User: The target is thiopurine S-methyltransferase from a Xanthomonadales bacterium: MEPDFWRQRWREGRIGFHRAEVLPSLVRYWPTLALPAGSTVFVPLCGKSRDMAWLAAQGHRVVGVELVGSALQAFFEAEGLSPESDTLATAGGSLVRHRAGPYTLFEGDLFDLDAAMLGDVAAIYDRAALIALPPDLRRRYVAHLDRIAPKASQLLVCLEYGEGEHEGPPFSVDAVEVVTLYGEARVHPLARQVLPKDDGPGGVSVLTEAVYRIAAPNIAD

The starting minibinder has 66 residues: MEGMTPREKYLEEAKLDLKRFKGFYRAFVRYVKEGKLTDEEFDEYPYLLKKLHQHMMRNLEQARKN

Predicted starting complex, target first:
């Protein structure tokens, strides 16, 4: 099976989703994670998101992963940073690690990233990753996050829209699916609000943002 | 898993929906008693409970039809 099909659809969906400005719900609800300053946070499929700069401004070290290297270059240019880069061998191939200031941004496939590369992460900010995945990859994604960031809580931002209005990405991921993916013990619904249609894919009649806090996975021992 | 009839699959999904509903119901009752929900959270837990119940009922209806 050729993974480039999913990567291409992923890129196409994310281009329309990435915004130039910090998400208001990030600013409002991030404090509910009650993280100490200096905590490391992980942003999967970070793109060139201004949200990372906001997280860094809160005193976090920011680790991200993004398949599209030109998006990371654009991010560093906007920050006025010149990263140092090296290549890391992985089981699935390689990743390029870009480091500058508070940022460690990996270029490559999220599924190639392991816990050692990620380090000790206190939280995940997921605005762009879960909703970018087709249904049959979401369970694998959640299991992967639990494996590589086993102590992390999350701020999860999902979009909801009417069935059949758009094929995705970004996909409509409703509250029942969030509970199905993460389990009832971990999911804390925080807020839902209607967004301007410009924030989402064309053709949707009502675009709703839903915000969740996700508790860290339970340790079996 | 393999070999389950459509009816059996829908019933298993409904059992999971019920388990999740019970978990959220217990959590909601506890948080109300503790007085620790924001106004927004106070609206969001009943919404989620409603969605889980509706999902369970759809699964039960599908099981009945199969």
């Amino acid at each position: 099976m050729e993974p480039d099909f999913w990567r291409q659809r992923w890129r196409e969906g994310r281009i329309g989703f990435h915004r130039a400005e910090v998400l208001p719900s990030l600013v409002r609800y991030w404090p509910t994670l009650a993280l100490p300053a200096g905590s490391t946070v992980f942003v999967p499929l970070c793109g060139k998101s201004r949200d990372m700069a906001w997280l860094a401004a809160q005193g976090h070290r920011v680790v991200g992963v993004e398949l599209v290297g030109s998006a990371l270059q654009a991010f560093f240019e906007a920050e006025g940073l010149s990263p140092e880069s090296d290549t890391l061998a992985t089981a699935g191939g390689s990743l390029v690690r870009h480091r500058a200031g508070p940022y460690t941004l990996f270029e490559g496939d999220l599924f190639d990233l392991d816990a050692a590369m990620l380090g000790d992460v206190a939280a995940i900010y997921d605005r762009a990753a879960l909703i970018a995945l087709p249904p049959d990859l979401r369970r694998r994604y959640v299991a992967h996050l639990d494996r590589i960031a086993p102590k992390a809580s999350q701020l999860l931002v999902c979009l909801e829209y009417g069935e059949g209005e758009h094929e995705g990405p970004p996909f409509s991921v409703d509250a029942v699916e969030v509970v199905t993916l993460y389990g009832e013990a971990r999911v804390h619904p925080l807020a839902r609000q209607v967004l301007p249609k410009d924030d989402g894919p064309g053709g949707v009649s009502v675009l709703t943002e839903a915000v969740y806090r996700i508790a860290a996975p339970n340790i079996a021992d | 898993m393999e070999g389950m009839t459509p009816r059996e699959k829908y019933l298993e999904e409904a059992k999971l929906d019920l388990k999740r509903f019970k978990g959220f119901y217990r959590a909601f009752v506890r948080y109300v008693k503790e007085g620790k929900l924001t106004d927004e959270e106070f609206d969001e837990y009943p919404y989620l409970l409603k969605k889980l119940h509706q999902h369970m009922m759809r699964n039960l209806e599908q099981a009945r039809k199969n």

Where do they meet?

Expert: Two binder helices face the target's helical residues R28, Y29, A175, V176, V179, T180 and E184, and its strand residues V187 to R192. All structures and binding outcomes here are computed, not measured. Each candidate makes swaps in the binder and is compared with the template, the best design so far.

User: Take E44W. In the second helix, E44 touches target P189, A191 and R192, hydrogen-bonding to R192's backbone.

Expert: Predicted affinity falls sharply. W44 reaches target A210 and Y212 but loses that bond, while binder L48 leaves V179 and P189. The indole may displace the helix.

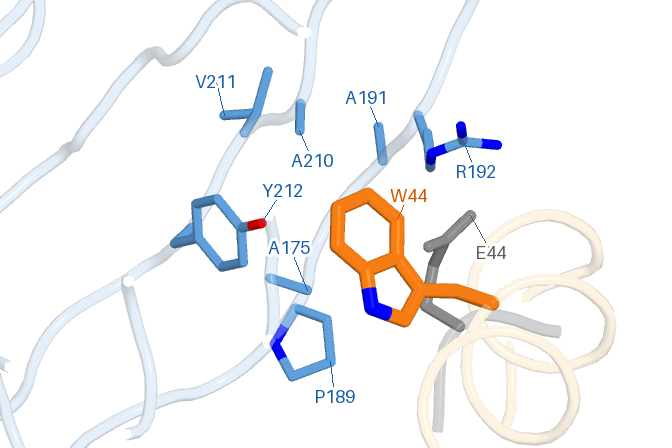
E44W near target P189, A191, R192 and Y212, with the old side chain gray, the new orange and target residues blue. The close-ups each come from a single predicted structure, whose polar contacts are dashed; some don't hold up in repeat predictions, and the text doesn't count them.

User: And F24R? In the first helix, F24 rests against target V179, E184 and V187.

Expert: It is predicted to impair binding. R24 hydrogen-bonds to the backbone of E184 and V187 but leaves V179. Charge probably suits this partly nonpolar patch poorly.

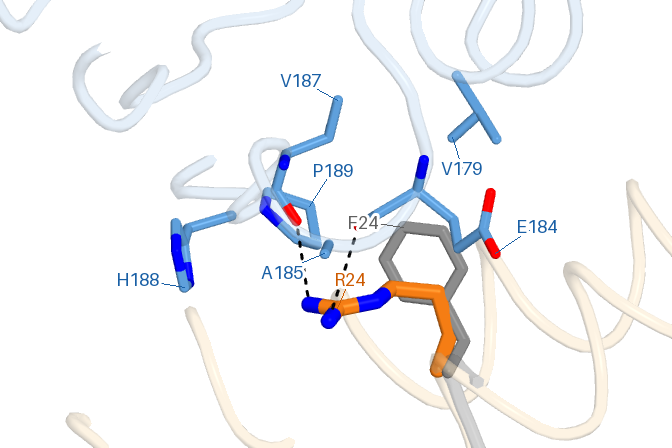
F24R near target V179, E184 and V187.

User: What about E40N/L52K? E40 salt-bridges target R28 and hydrogen-bonds to Y29; L52 touches V176.

Expert: The pair is computed to be very unfavorable, with no reliable placement. Losing the salt bridge or putting charge against valine could be responsible.

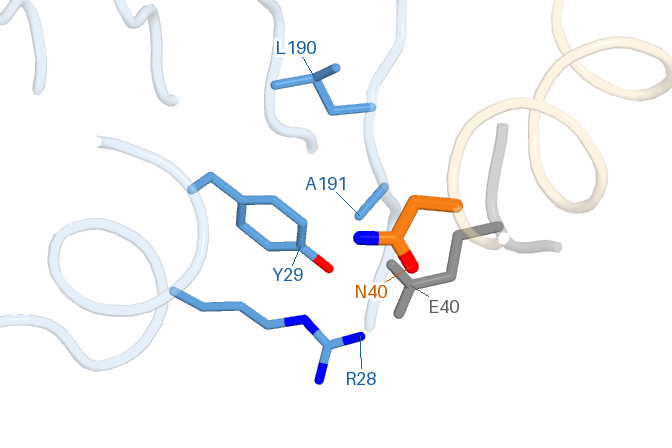
E40N overlaid on the template's pose, near target R28 and Y29.

User: How does F24I/Y25K fare? F24 meets target V179, E184 and V187; Y25 has no steady partner.

Expert: Predicted affinity rises, making this the template. I24 touches only E184, K25 stays clear, and binder Y31 gains target H188. The helices may settle better, though neither swap is isolated.

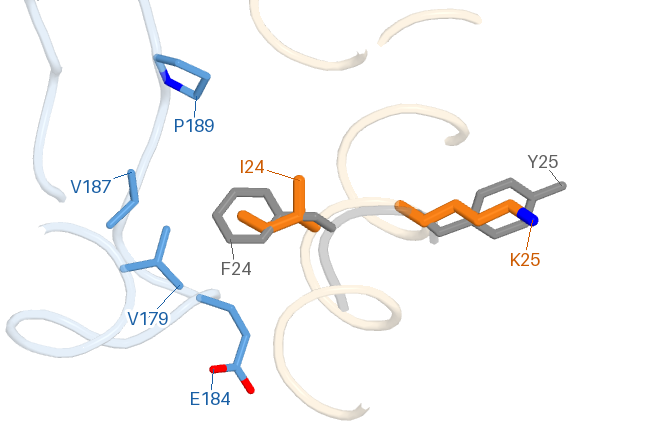
F24I/Y25K near target V179, E184 and V187.

User: Consider K19A/E44H. K19 now only grazes target E184; E44 lies against P189, A191 and R192.

Expert: It is far inferior by the score. A19 still grazes E184, while H44 hydrogen-bonds to the backbone of L190 and A191 and reaches Y212. These added contacts leave the drop unexplained.

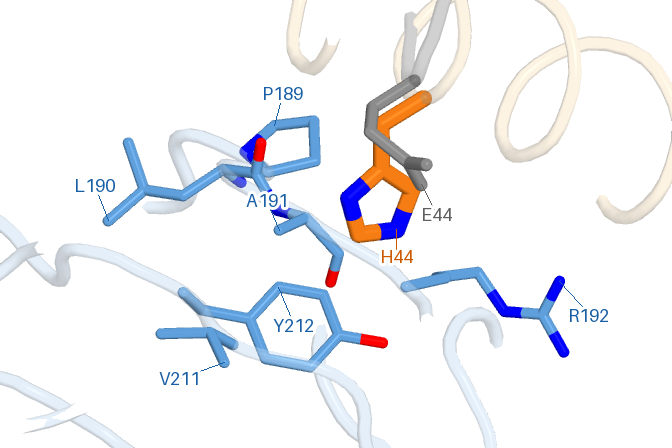
E44H near target L190, A191 and Y212.

User: And Y45V/K51Y? Y45 hydrogen-bonds to target H188 and touches P189; K51 brushes V176.

Expert: Predicted affinity falls steeply, and the pose is uncertain. Valine cannot make tyrosine's hydrogen bond, a plausible cost, though K51Y may contribute.

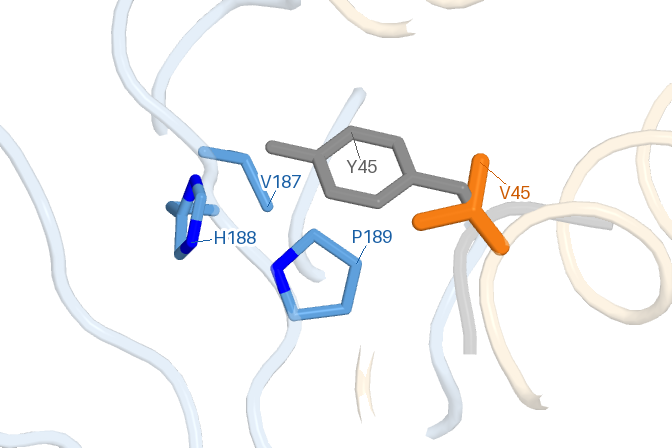
Y45V overlaid on the template's pose, near target H188 and P189.

User: What does E44A do, given E44's contacts with target P189, A191 and R192?

Expert: It is predicted to boost binding and becomes the template. A44 keeps P189 and A191. Binder Y31 gains a hydrogen bond to H188, and E40 trades its Y29 bond for contact with A191. Alanine favors helices and probably spares burying a charge against the strand.

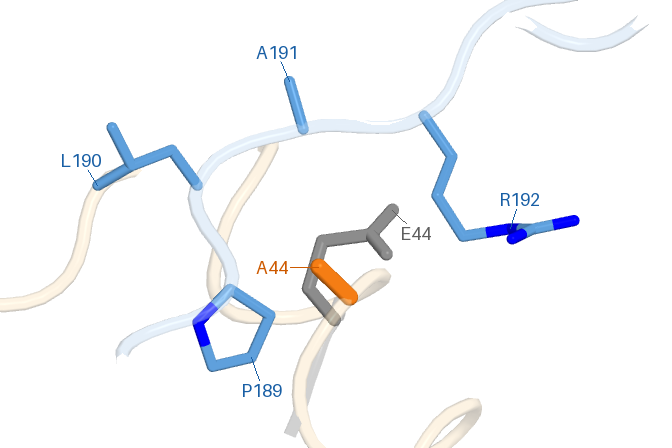
E44A near target P189, A191 and R192.

User: Take R20Y/Q62M. R20 lies along target V179, T180 and E184; Q62 has no lasting contact.

Expert: This is predicted to diminish binding greatly, leaving no dependable pose. Losing positive charge near E184 is one possible cause.

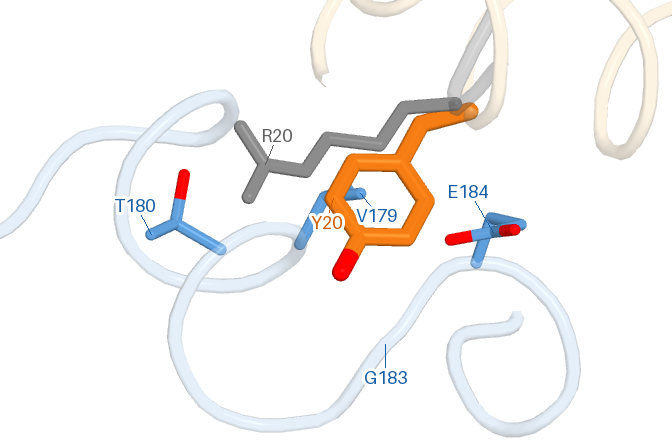
R20Y overlaid on the template's pose, near target V179, T180 and E184.

User: And R20Y/D39P, replacing that same arginine and an aspartate off the interface?

Expert: Predicted affinity is about unchanged, so the template stays. Y20 keeps arginine's partners, P39 has none, and binder K19 touches target E184. Positive charge at 20 thus seems dispensable in some settings.

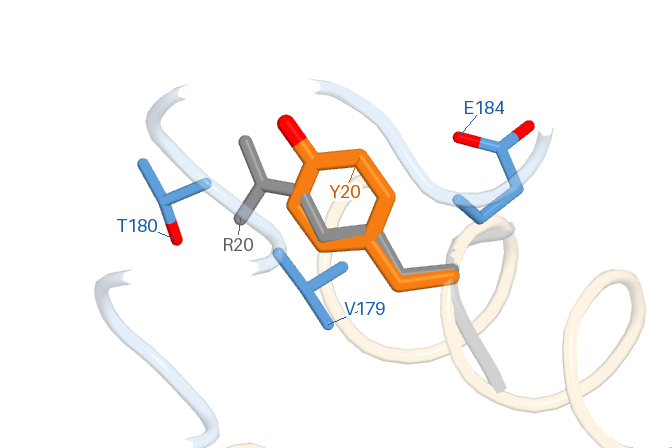
R20Y near target V179, T180 and E184.

User: What about Y31L/E41W/Y45L/Y47R? Y31 and Y45 hydrogen-bond to target H188, Y47 to R192, and E41 touches L190.

Expert: The set is computed to be highly unfavorable, with no trustworthy pose. The tyrosine hydroxyls disappear and R47 might repel R192, but the causes cannot be separated.

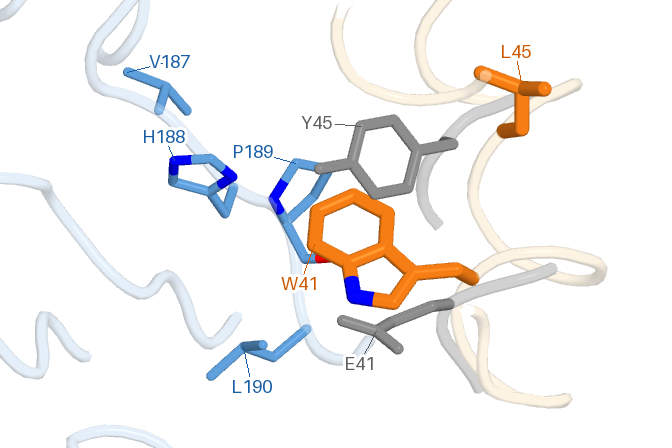
E41W/Y45L overlaid on the template's pose, near target H188 and L190.

User: Consider R20Y/Q54E. R20 contacts target V179, T180 and E184; Q54 has no regular partner.

Expert: Predicted affinity falls a long way, and the placement is unresolved. Tyrosine's effect seems to depend on the accompanying swap, for reasons the contacts do not reveal.

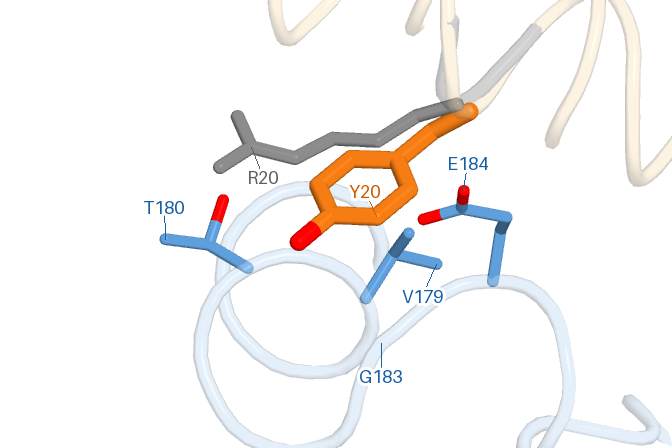
R20Y overlaid on the template's pose, near target V179, T180 and E184.

User: And I24L/L52D? I24 touches target E184, and L52 touches V176.

Expert: It is predicted to impair binding severely, with no convincing pose. Aspartate against nonpolar V176 is the likelier culprit, although I24L is not tested alone.

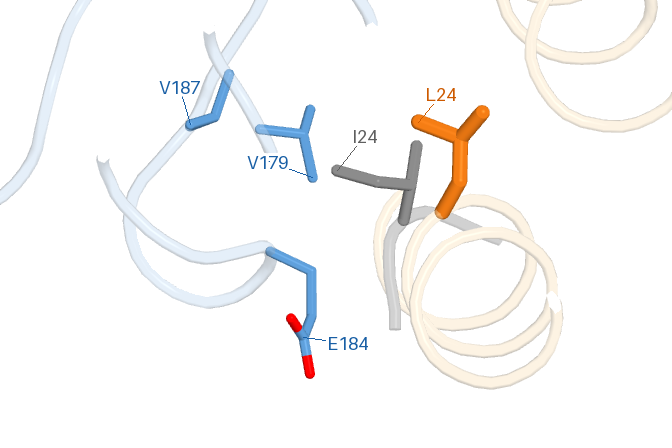
I24L overlaid on the template's pose, near target V179, E184 and V187.

User: How about R20K/E40S/Y47W/L48F? R20 lies along target V179, T180 and E184, E40 salt-bridges R28, Y47 hydrogen-bonds to R192, and L48 meets A175, V179 and P189.

Expert: It is much inferior by the score. K20 hydrogen-bonds to T180, S40 to L190's backbone, and F48 also reaches V187 and Y212. Losing the R28 bridge and R192 bond may outweigh those gains.

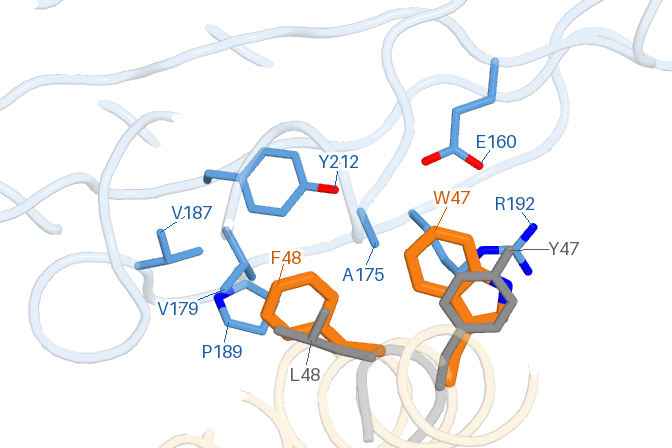
L48F/Y47W near target A175, V179, P189 and R192.

User: What of Q62M/N66Q, both near the binder's C-terminus and off the interface?

Expert: Predicted affinity holds roughly level, and the template stays. Neither new residue engages the target, which probably explains it.

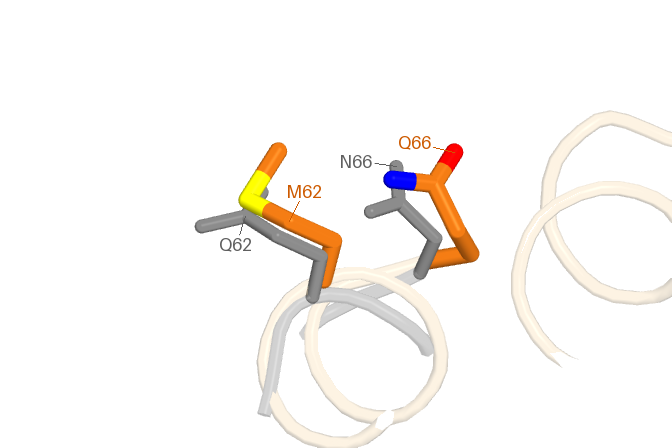
Q62M/N66Q, with no target residue close enough to draw.

User: And K22R, at a first-helix position without steady target contact?

Expert: It is computed to be unfavorable. R22 keeps the charge and likewise finds no partner, so the contacts offer no explanation.

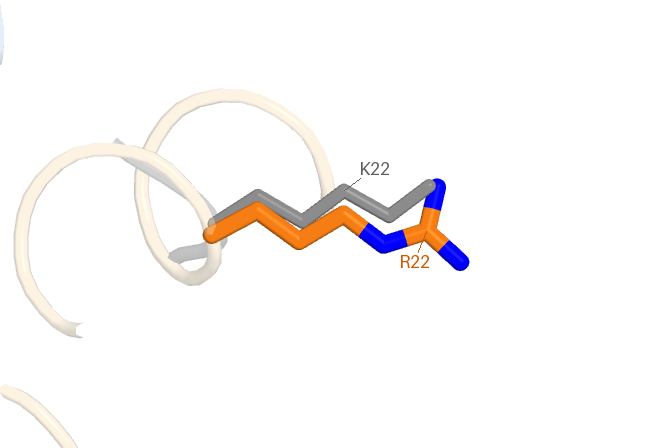
K22R, with no target residue nearby.

User: Take F42H/P46E/Q54E/M56R, all second-helix positions without lasting target contacts.

Expert: The set is predicted to improve binding and becomes the template. The new residues stay off the target, but binder E41 gains a hydrogen bond to H188 and a backbone-to-backbone one with L190. Y31 loses its H188 bond, and E40 leaves A191. Removing proline may steady the helix, though no swap can be credited alone.

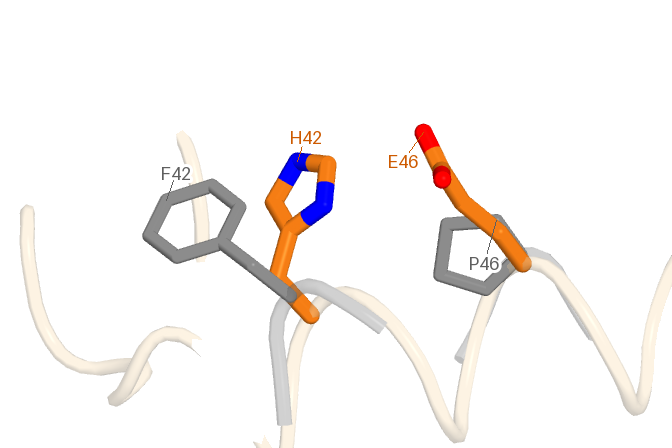
F42H/P46E, with no target residue close enough to draw.

User: What about A44Y/L48V? A44 touches target P189 and A191; L48 meets A175, V179 and P189.

Expert: It is about equal by the score, so the template stays. Y44 spreads along the strand and hydrogen-bonds to Y212, while V48 loses V179 and binder E41 loses its backbone bond. Gains and losses may cancel; a large residue can evidently fit at 44 in this setting.

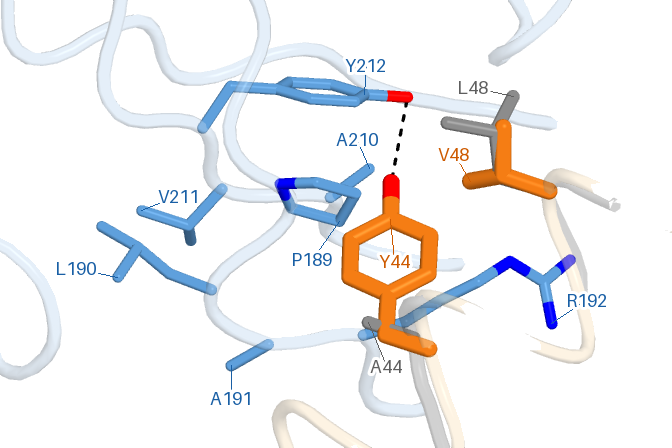
A44Y/L48V near target P189, A191, R192 and Y212.

User: And L37F/L48N? L37, in the loop, skims target H188; L48 meets A175, V179 and P189.

Expert: Predicted affinity falls. F37 still skims H188, N48 retains only P189, and binder Y47 loses its R192 bond. A polar amide probably covers this nonpolar patch poorly.

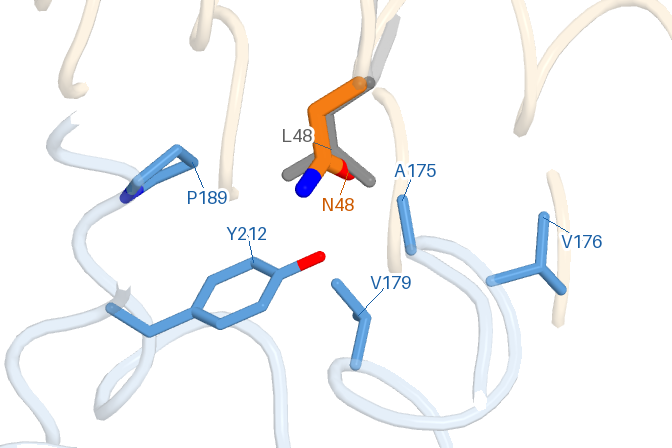
L48N near target A175, V179 and P189.

User: Which design is best overall?

Expert: The one carrying F24I/Y25K/F42H/E44A/P46E/Q54E/M56R: MEGMTPREKYLEEAKLDLKRFKGIKRAFVRYVKEGKLTDEEHDAYEYLLKKLHEHRMRNLEQARKN

Its predicted binding is far better than the start's, and its interface is modelled with confidence.

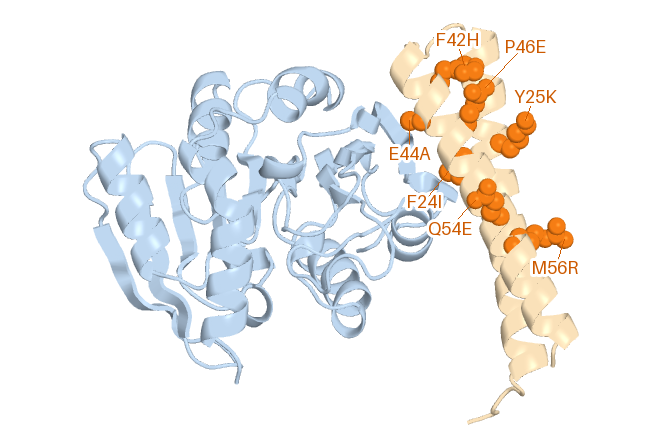
The final complex, target pale blue and binder pale orange, with changed side chains as orange spheres.

User: What does this target want from a binder?

Expert: The predictions favor a nonpolar center, with binder L48 over target A175, V179 and P189, L52 and H55 beside V176, and alanine at 44 against P189 and A191. Around it they favor polar partners: binder E40 for target R28, E41 and Y45 for H188, Y47 for R192, and K19 for E184. Binder R20 and I24 also lie against E184, and Y31 against H188. Much of this evidence comes from combined swaps, so individual roles are inferred.

They disfavor tryptophan at 44 and arginine at 24, as well as combinations that put histidine at 44, make 48 or 52 polar, or remove E40 or Y45. Tyrosine at 20 is risky. Extra contacts alone do not raise predicted affinity, while swaps off the interface can move it either way.